# Shaping a nanobody against the mRNA interferase RelE/StbE

A surface crowded with positive charge poses a chemical problem: a binder must cover its nonpolar patches while accommodating the charged groups around them. The site on the mRNA interferase RelE/StbE from Pseudomonadota is such a surface, with lysines and arginines scattered among hydrophobic side chains on strands and adjoining loops.

Target sequence: MAWRIEIGEKAKKDLAALDKTVAKRITAFLRERVAQLDDPRSIGEALKGSKLGAFWRYRVGDYRIVASIEDGALRILVVRIGNRREVYRKWSDDN

Starting nanobody: QVQLVESGGGLVQPGGSLRLSCAASGSTDGIAVMGWYRQAPGEQRESVASMYISGRTDYADSVKGRFTISRDNAKNTVALQMNSLKPEDTAVYYCHAAEVTIRRAIDYWGQGTQVTVSS

In silico complex, binder last:
């Protein structure tokens, strides 16, 4: 019936690095909106390059939330959270 | 960049067993899931089993109870134990890995290994 939200270890670190107000907005969005949907894919978009919607992306202001939607388990596993303007180390690491 | 190398396919009689193995090498830090897909002639490629970095597993209904995905002692290696094989399991089996960022997923595929189940 209701989807269970789980936050992966890497996403927990992502979330912990955010301003508290932003983190509250993101967790509220997940718990109060995404988890309550009949189809969690009814909002957001397939992550670019994601085969058959295996990973989904949600938007909260300037922030992006990437999740694996596990239909068989009725589970949404959040794998990454970040600001769309931030450059990750491996993206910005031009040695 | 991730490279996937598969092994373990072959010809087996119905009711038999095979074990597939896949080793990932290269820049593997961002891999969020590894698993197996298969494709029979004239069919679409379908997911068989997946293992997420959390240790969670998912299986296609058609293989539940017969196939087991596991992580080997060696880093970045997954295996698929296939028991009680049926002719309908005949397909090319592909190792798959997905690297995930907030911008995109990047899929990596092995070369494929043939599994043939016939009397």
């Amino acid at each position: 019936m209701a989807w269970r939200i789980e936050i992966g270890e890497k996403a927990k670190k992502d979330l912990a690095a955010l301003d508290k107000t932003v983190a509250k907005r993101i967790t509220a969005f997940l718990r109060e909106r995404v988890a309550q949907l009949d189809d969690p894919r009814s909002i957001g978009e397939a992550l670019k390059g994601s085969k058959l919607g295996a990973f989904w992306r949600y938007r909260v202001g300037d922030y992006r939330i990437v999740a694996s939607i596990e239909d068989g388990a009725l589970r949404i596993l959040v794998v990454r959270i970040g600001n769309r303007r931030e450059v990750y180390r491996k993206w910005s690491d031009d040695n | 960049q991730v490279q996937l190398v598969e092994s373990g396919g072959g010809l087996v009689q119905p009711g038999g067993s095979l074990r597939l193995s896949c080793a990932a090498s290269g820049s593997t830090d961002g891999i969020a899931v590894m698993g197996w897909y298969r494709q029979a002639p004239g069919e679409q490629r379908e997911s068989v089993a997946s293992m997420y970095i959390s240790g969670r597993t998912d299986y296609a209904d058609s293989v539940k109870g017969r196939f087991t995905i596991s992580r080997d002692n060696a880093k970045n290696t997954v295996a698929l134990q296939m028991n009680s094989l049926k002719p309908e399991d005949t397909a090319v089996y592909y190792c798959h890995a997905a690297e995930v960022t907030i911008r995109r997923a990047i899929d990596y595929w092995g070369q494929g290994t043939q599994v043939t189940v016939s009397s």

All structures were modelled, and whether a mutation strengthened, weakened or preserved binding was decided by computation, not measurement. Each candidate was made from and compared with the best design so far, called the parent. Mutations refer to the binder, which is numbered sequentially rather than by an antibody scheme; CDR1, CDR2 and CDR3 are its binding loops.

## 1. R104P

Adding R104P was predicted to weaken binding. Arg104 in CDR3 had rested against the target's Lys48, but with proline the nanobody could not be placed reliably. Proline restricts the backbone and may have distorted this stretch of loop. The parent was kept.

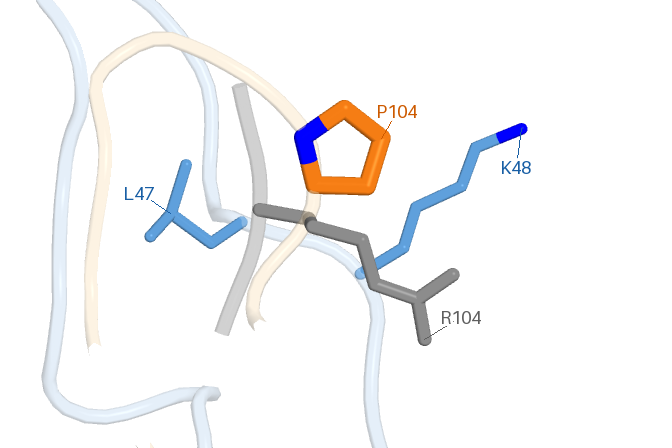
R104P near the target's Leu47 and Lys48, with the old side chain gray, the new one orange and target residues blue. The close-ups each come from a single predicted structure, whose polar contacts are dashed; the description keeps to bonds found in a majority of the models.

## 2. R56A

Scoring R56A suggested essentially unchanged binding. Arg56 in CDR2 had formed a salt bridge with the target's Glu6 while lying against the like-charged Arg75. Alanine only grazed them, so an attraction and a repulsion may have disappeared together. The mutation was not retained.

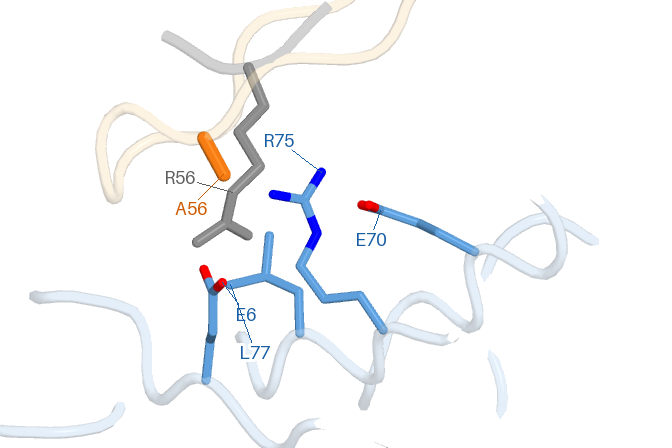
R56A with the target's Glu6, Glu70, Arg75 and Leu77.

## 3. R103E

When R103E was made, predicted binding went up. Arg103 in CDR3 had hydrogen-bonded to the backbone of the target's Arg84, whereas glutamate only brushed Leu47, Lys48, Arg57 and Arg84. Elsewhere, the binder's Tyr52 lost a hydrogen bond and its Ile102 some packing. Removing a positive charge from such basic surroundings plausibly outweighed these losses. This candidate became the parent.

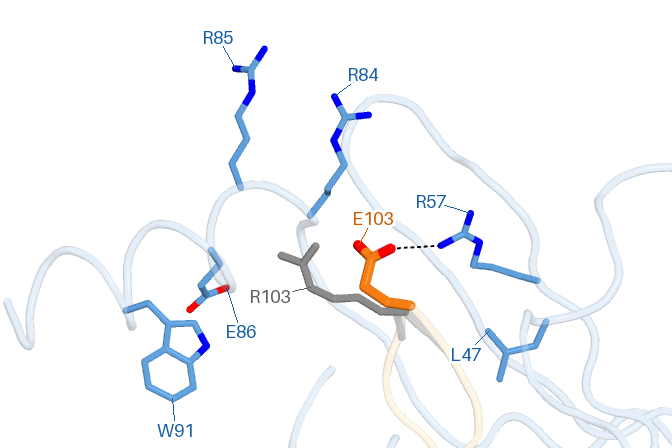
R103E with target residues including Leu47, Arg57, Arg84 and Arg85.

## 4. I53T

Under I53T, modelled binding was about the same. Ile53 in CDR2 had scarcely reached the target's Lys10, and threonine made no lasting contact. Packing against the target's Val79 and Val87 was lost elsewhere, at no evident cost. The position appeared peripheral, and isoleucine stayed.

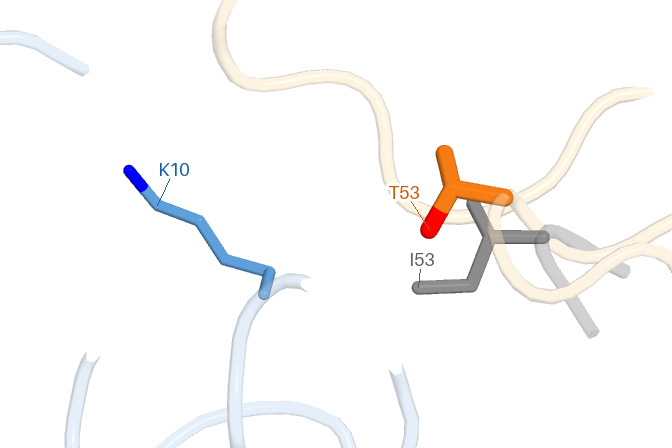
I53T beside the target's Lys10.

## 5. V100P

Adding V100P was expected to tighten binding. Val100 in CDR3 had packed against the target's Phe55, Val66 and Val79 and made a backbone hydrogen bond to Arg80. Proline kept only Phe55 and Val79, and the binder's Ala32 also left Val79. In CDR2, however, Ile53 gained packing on the target's Leu77 and Ser54 a hydrogen bond to its Glu70. A stiffer CDR3 may have seated the whole nanobody better. The mutation was carried forward.

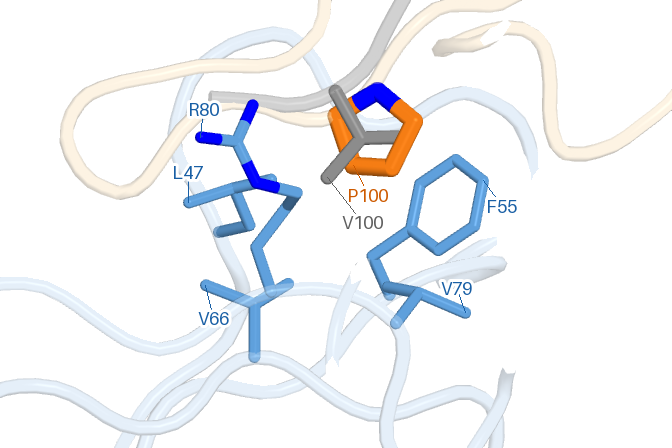
V100P with target residues including Phe55, Val66, Val79 and Arg80.

## 6. A105F

Scoring A105F indicated little change in binding. Ala105 in CDR3 had touched the target's Phe55 and shared a backbone hydrogen bond with Lys48. Phenylalanine spread over Leu47, Gly49, Ser50 and Phe55 but lost that bond, and the nanobody shifted. Its Asp29 and Tyr52 gained contacts while Ser54, Arg56 and Pro100 lost some. The bulk apparently traded one fit for another, and the parent stood.

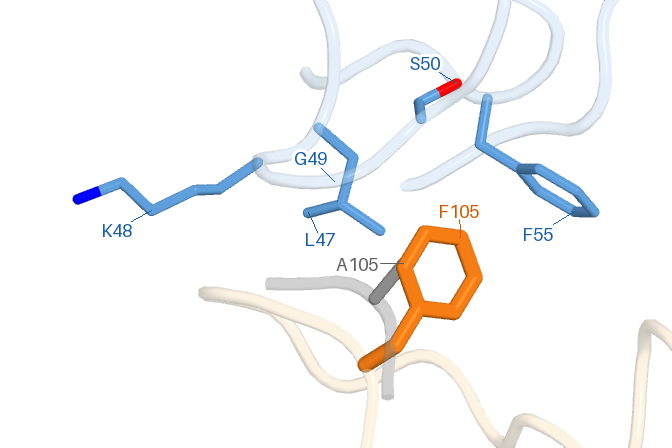
A105F beside the target's Leu47 to Ser50 and Phe55.

## 7. D29Q

With D29Q in place, predicted binding went down. Asp29 in CDR1 had formed a salt bridge with the target's Lys10, which neutral glutamine hardly touched. Losing the charge pair was the likely cause, and aspartate was kept.

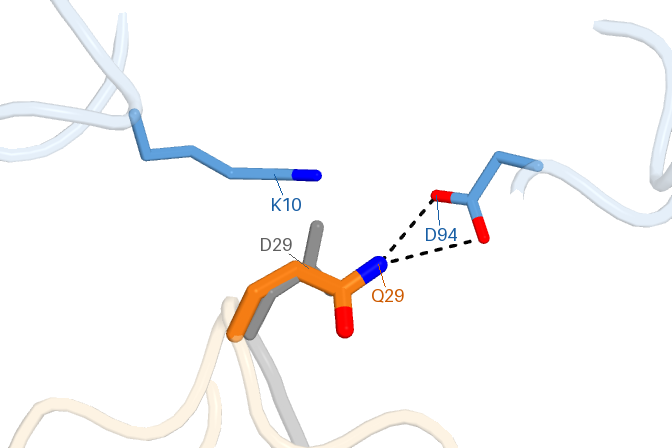
D29Q with the target's Lys10 and Asp94.

## 8. S54A

Under S54A, computed binding was worse. Ser54 in CDR2 had hydrogen-bonded to the target's Glu70 and Arg75, a pairing that suits a hydroxyl because it can both donate and accept. Alanine could do neither, and the neighbouring Ile53 lost its packing on the target's Leu77. The hydroxyl therefore seemed to anchor this loop, and serine remained.

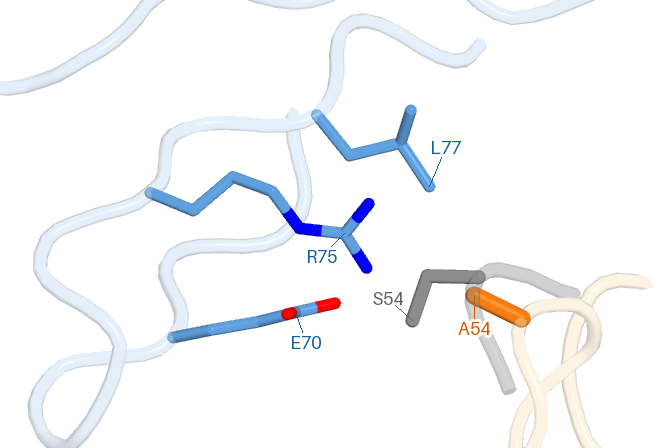
S54A with the target's Glu70, Arg75 and Leu77.

## 9. D29M + A32M + T101S

Adding D29M + A32M + T101S was predicted to make binding far weaker. In CDR1, Asp29 had paired with the target's Lys10 and Ala32 had packed on its Phe55; Thr101 in CDR3 had lightly touched Leu47 and Val66. The candidate had no dependable binding orientation and was discarded. Loss of the salt bridge probably contributed, as with D29Q, but the three effects could not be separated.

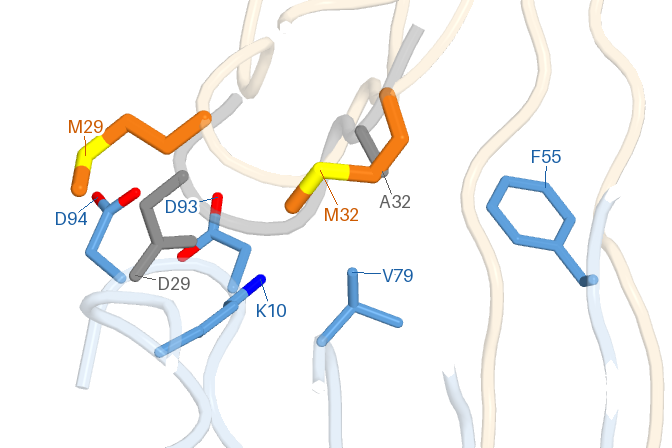
A32M and D29M with target residues including Lys10, Phe55 and Val79.

## 10. R104F

Scoring R104F suggested poorer binding. Phenylalanine lay against the target's Lys48 just as arginine had, so the contacts did not explain the decline. Arg104 stayed, having now outperformed both proline and an aromatic ring despite its positively charged neighbour.

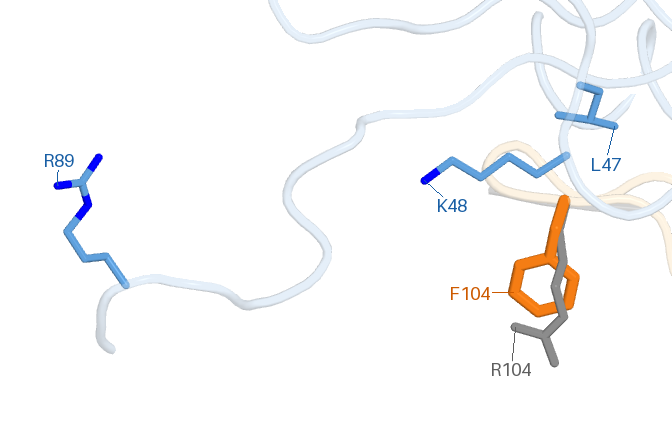
R104F with the target's Leu47, Lys48 and Arg89.

## 11. D107N

Once D107N was made, modelled binding rose. Asp107 in CDR3 had only skimmed the target's Gly49. Asparagine hydrogen-bonded to that residue's backbone and packed against Lys51, while the binder's Tyr52 gained contact with the target's Ala54. An amide can donate a hydrogen bond where a carboxylate cannot, which may explain why giving up a negative charge helped even beside a lysine. This candidate became the parent.

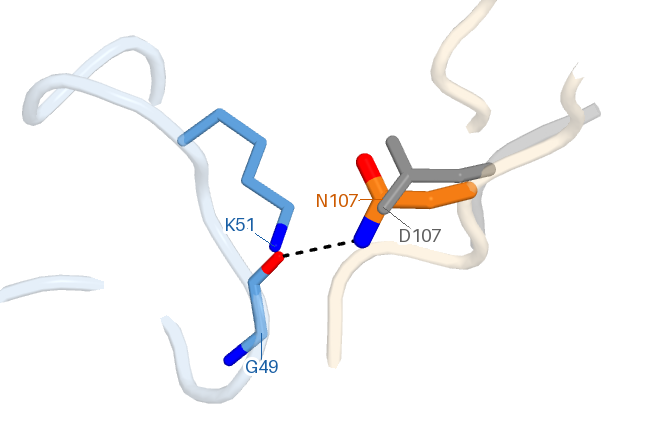
D107N with the target's Gly49 and Lys51.

## 12. D58I

Under D58I, predicted binding was largely unaffected. Neither aspartate nor isoleucine at this CDR2 position made steady contact with the target, which probably explained the tolerance for so different a side chain. The mutation was not retained.

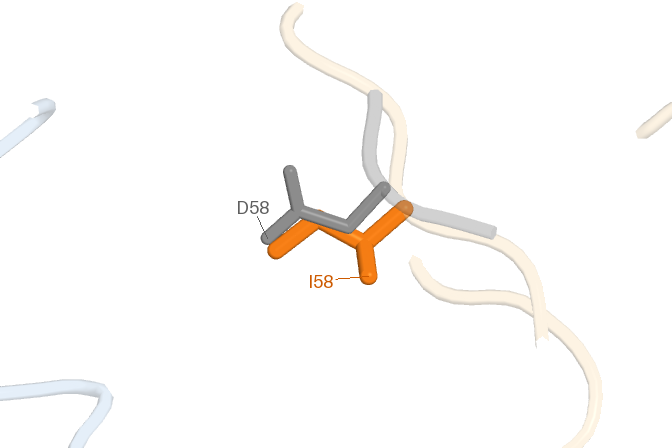
D58I, with no target residue close enough to be drawn.

## 13. Y52Q

Adding Y52Q was expected to weaken binding. Tyr52 in CDR2 had packed on the target's Ala54; glutamine instead hydrogen-bonded to Ser68. The binder's Glu103 gained a salt bridge to the target's Arg57, but Ile53 lost its packing on Leu77 and Arg56 its hydrogen bond to the Ile69 backbone. The new polar contacts apparently could not replace the ring's support of CDR2, and the parent was kept.

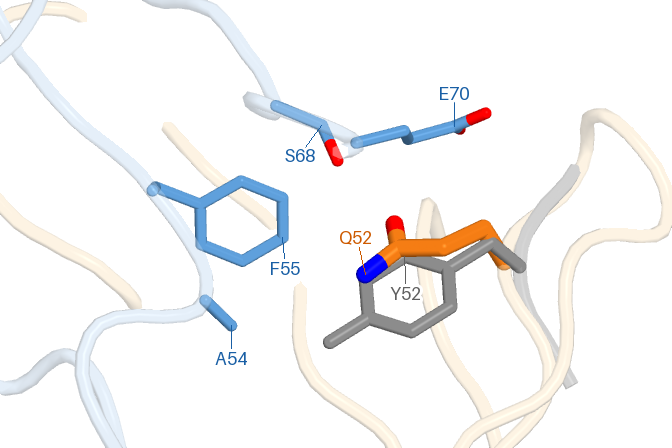
Y52Q with the target's Ala54, Phe55, Ser68 and Glu70.

## 14. A32Y

Scoring A32Y pointed to poorer binding. Like alanine, tyrosine at this CDR1 position packed on the target's Phe55. It also reached Val79, and the binder's Ile102 gained packing on the target's Arg80. These added contacts did not account for the decline, although the large ring may have been awkward to accommodate. Alanine stayed.

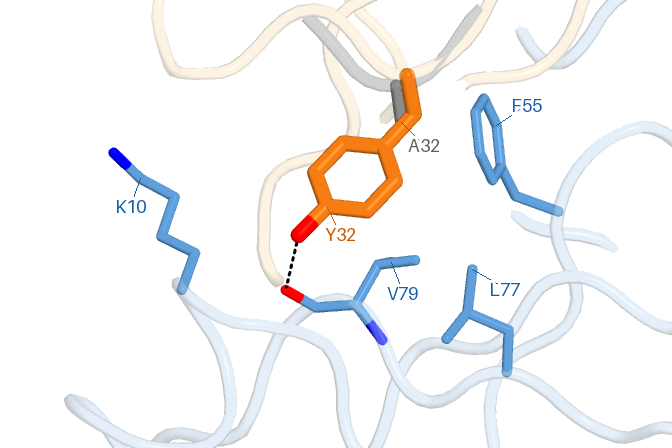
A32Y with the target's Lys10, Phe55, Leu77 and Val79.

## 15. E103Q

When E103Q was made, computed binding stayed about level. Glutamate had sat loosely among the target's basic residues, whereas glutamine hydrogen-bonded to the Arg84 backbone, as the original arginine had. This suggested that the earlier gain owed more to removing a positive charge than to adding a negative one. Glu103 was kept.

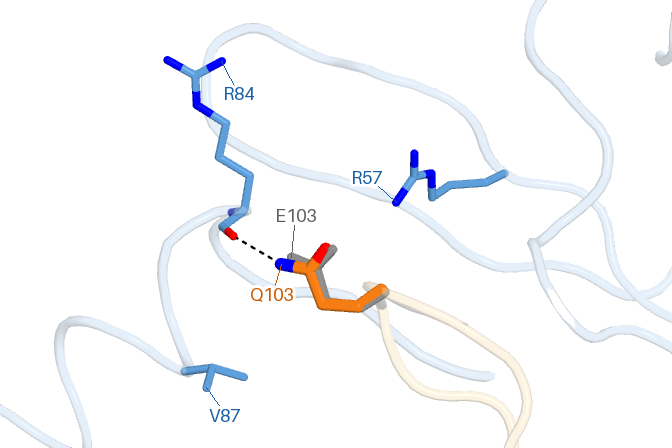
E103Q with the target's Arg57, Arg84 and Val87.

## 16. V33L + Y52F + R56T

Under V33L + Y52F + R56T, predicted binding was better. Leu33 in CDR1 packed on the target's Phe55, as valine had. In CDR2, Phe52 kept tyrosine's contact with the target's Ala54 and added Ser68 and Glu70. Thr56 gave up arginine's hydrogen bond to the target's Ile69 backbone but bonded to Glu70 and Arg75, placing a second hydroxyl on that charged pair.

Elsewhere, the binder's Ala98, Ile102 and Glu103 gained contacts with the target's Phe55, Arg80 and Arg57 respectively, the last a salt bridge. No single mutation could be credited, and all three were carried forward.

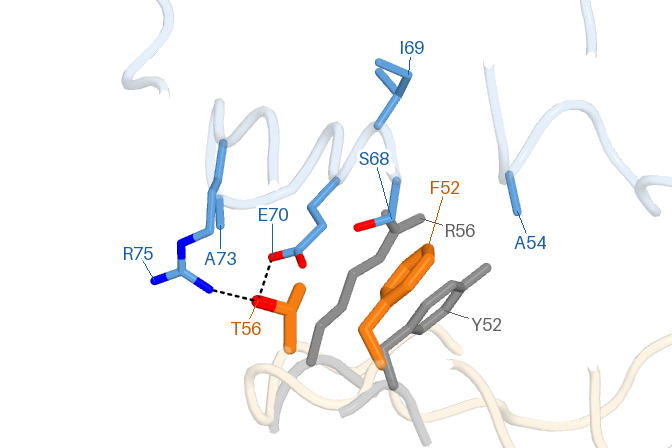
R56T and Y52F with target residues including Ala54, Ser68, Glu70 and Arg75.

## 17. S54F + P100V + I102L

Adding S54F + P100V + I102L was predicted to weaken binding greatly. Phe54 exchanged serine's hydrogen bonds to the target's Glu70 and Arg75 for packing on Leu77. Val100 kept proline's contact with Phe55 but not Val79. Leu102 still lay against the target's Arg80, Ile81 and Gly82, but lost isoleucine's packing on Arg64 and its backbone hydrogen bond to Arg57. The binder's Phe52 gained contact with the target's Phe55, yet several anchors had loosened together, so blame could not be apportioned. The parent stood.

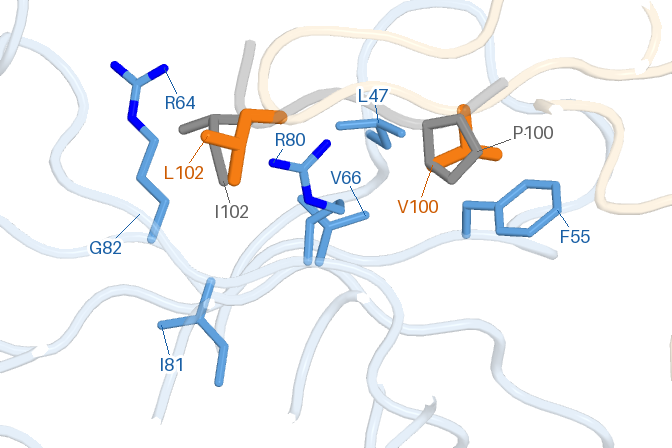
I102L and P100V with target residues including Phe55, Arg64, Arg80 and Ile81.

## 18. L33P

Scoring L33P suggested much poorer binding. Proline in this CDR1 position still touched the target's Phe55, as leucine had, but the binder's Ala32, Phe52 and Thr56 lost packing on Phe55, Ser68 and Glu70 respectively. Such scattered losses suggested a disturbed backbone that affected both CDR1 and CDR2. Leucine was kept.

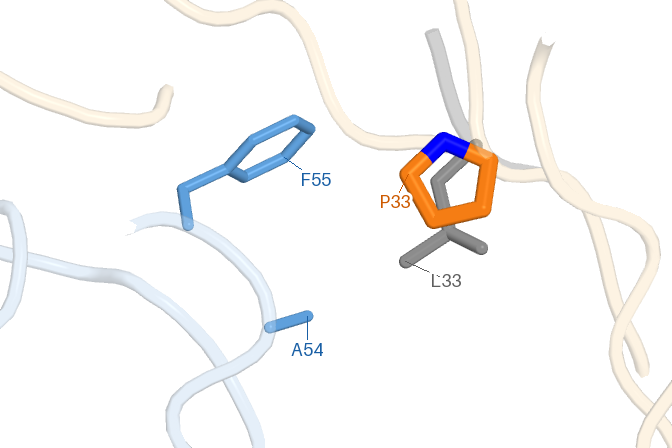
L33P with the target's Ala54 and Phe55.

## What this target wants from a binder

The best design was candidate 16, carrying V33L + Y52F + R56T + V100P + R103E + D107N. It was predicted to bind far better than the starting nanobody, with a confidently modelled interface.

Final nanobody: QVQLVESGGGLVQPGGSLRLSCAASGSTDGIALMGWYRQAPGEQRESVASMFISGTTDYADSVKGRFTISRDNAKNTVALQMNSLKPEDTAVYYCHAAEPTIERAINYWGQGTQVTVSS

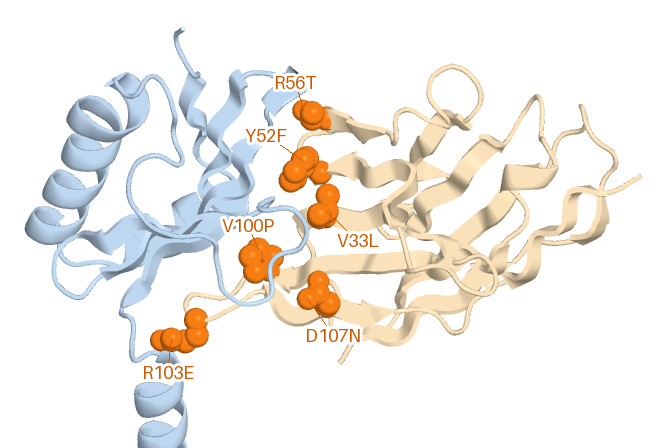
The final complex, with the target pale blue, the binder pale orange and side chains that differ from the start shown as orange spheres.

The predictions favored compact nonpolar side chains around the target's Phe55, supplied by the binder's Ala32, Leu33, Ala98 and Pro100. Beside them, Ile102 lay along the target's strand from Arg80 to Gly82, and an aromatic ring at binder position 52 covered the target's Ala54.

Around this core, the favored polar groups had specific partners on the target: a carboxylate at binder position 29 for Lys10, a small hydroxyl at 54 for Glu70 and Arg75, and an amide at 107 for the Gly49 backbone. Threonine at 56 also fitted, though it was tested only in combination. Position 103 did best when acidic or neutral, whereas 104 preferred arginine to both alternatives tried. Positions 53 and 58 tolerated the changes made there.

The predictions argued against proline at binder positions 33 and 104, tyrosine at 32, glutamine at 52, and removing the charge at 29 or the hydroxyl at 54. Extra bulk and extra contacts alone were no guarantee of tighter predicted binding.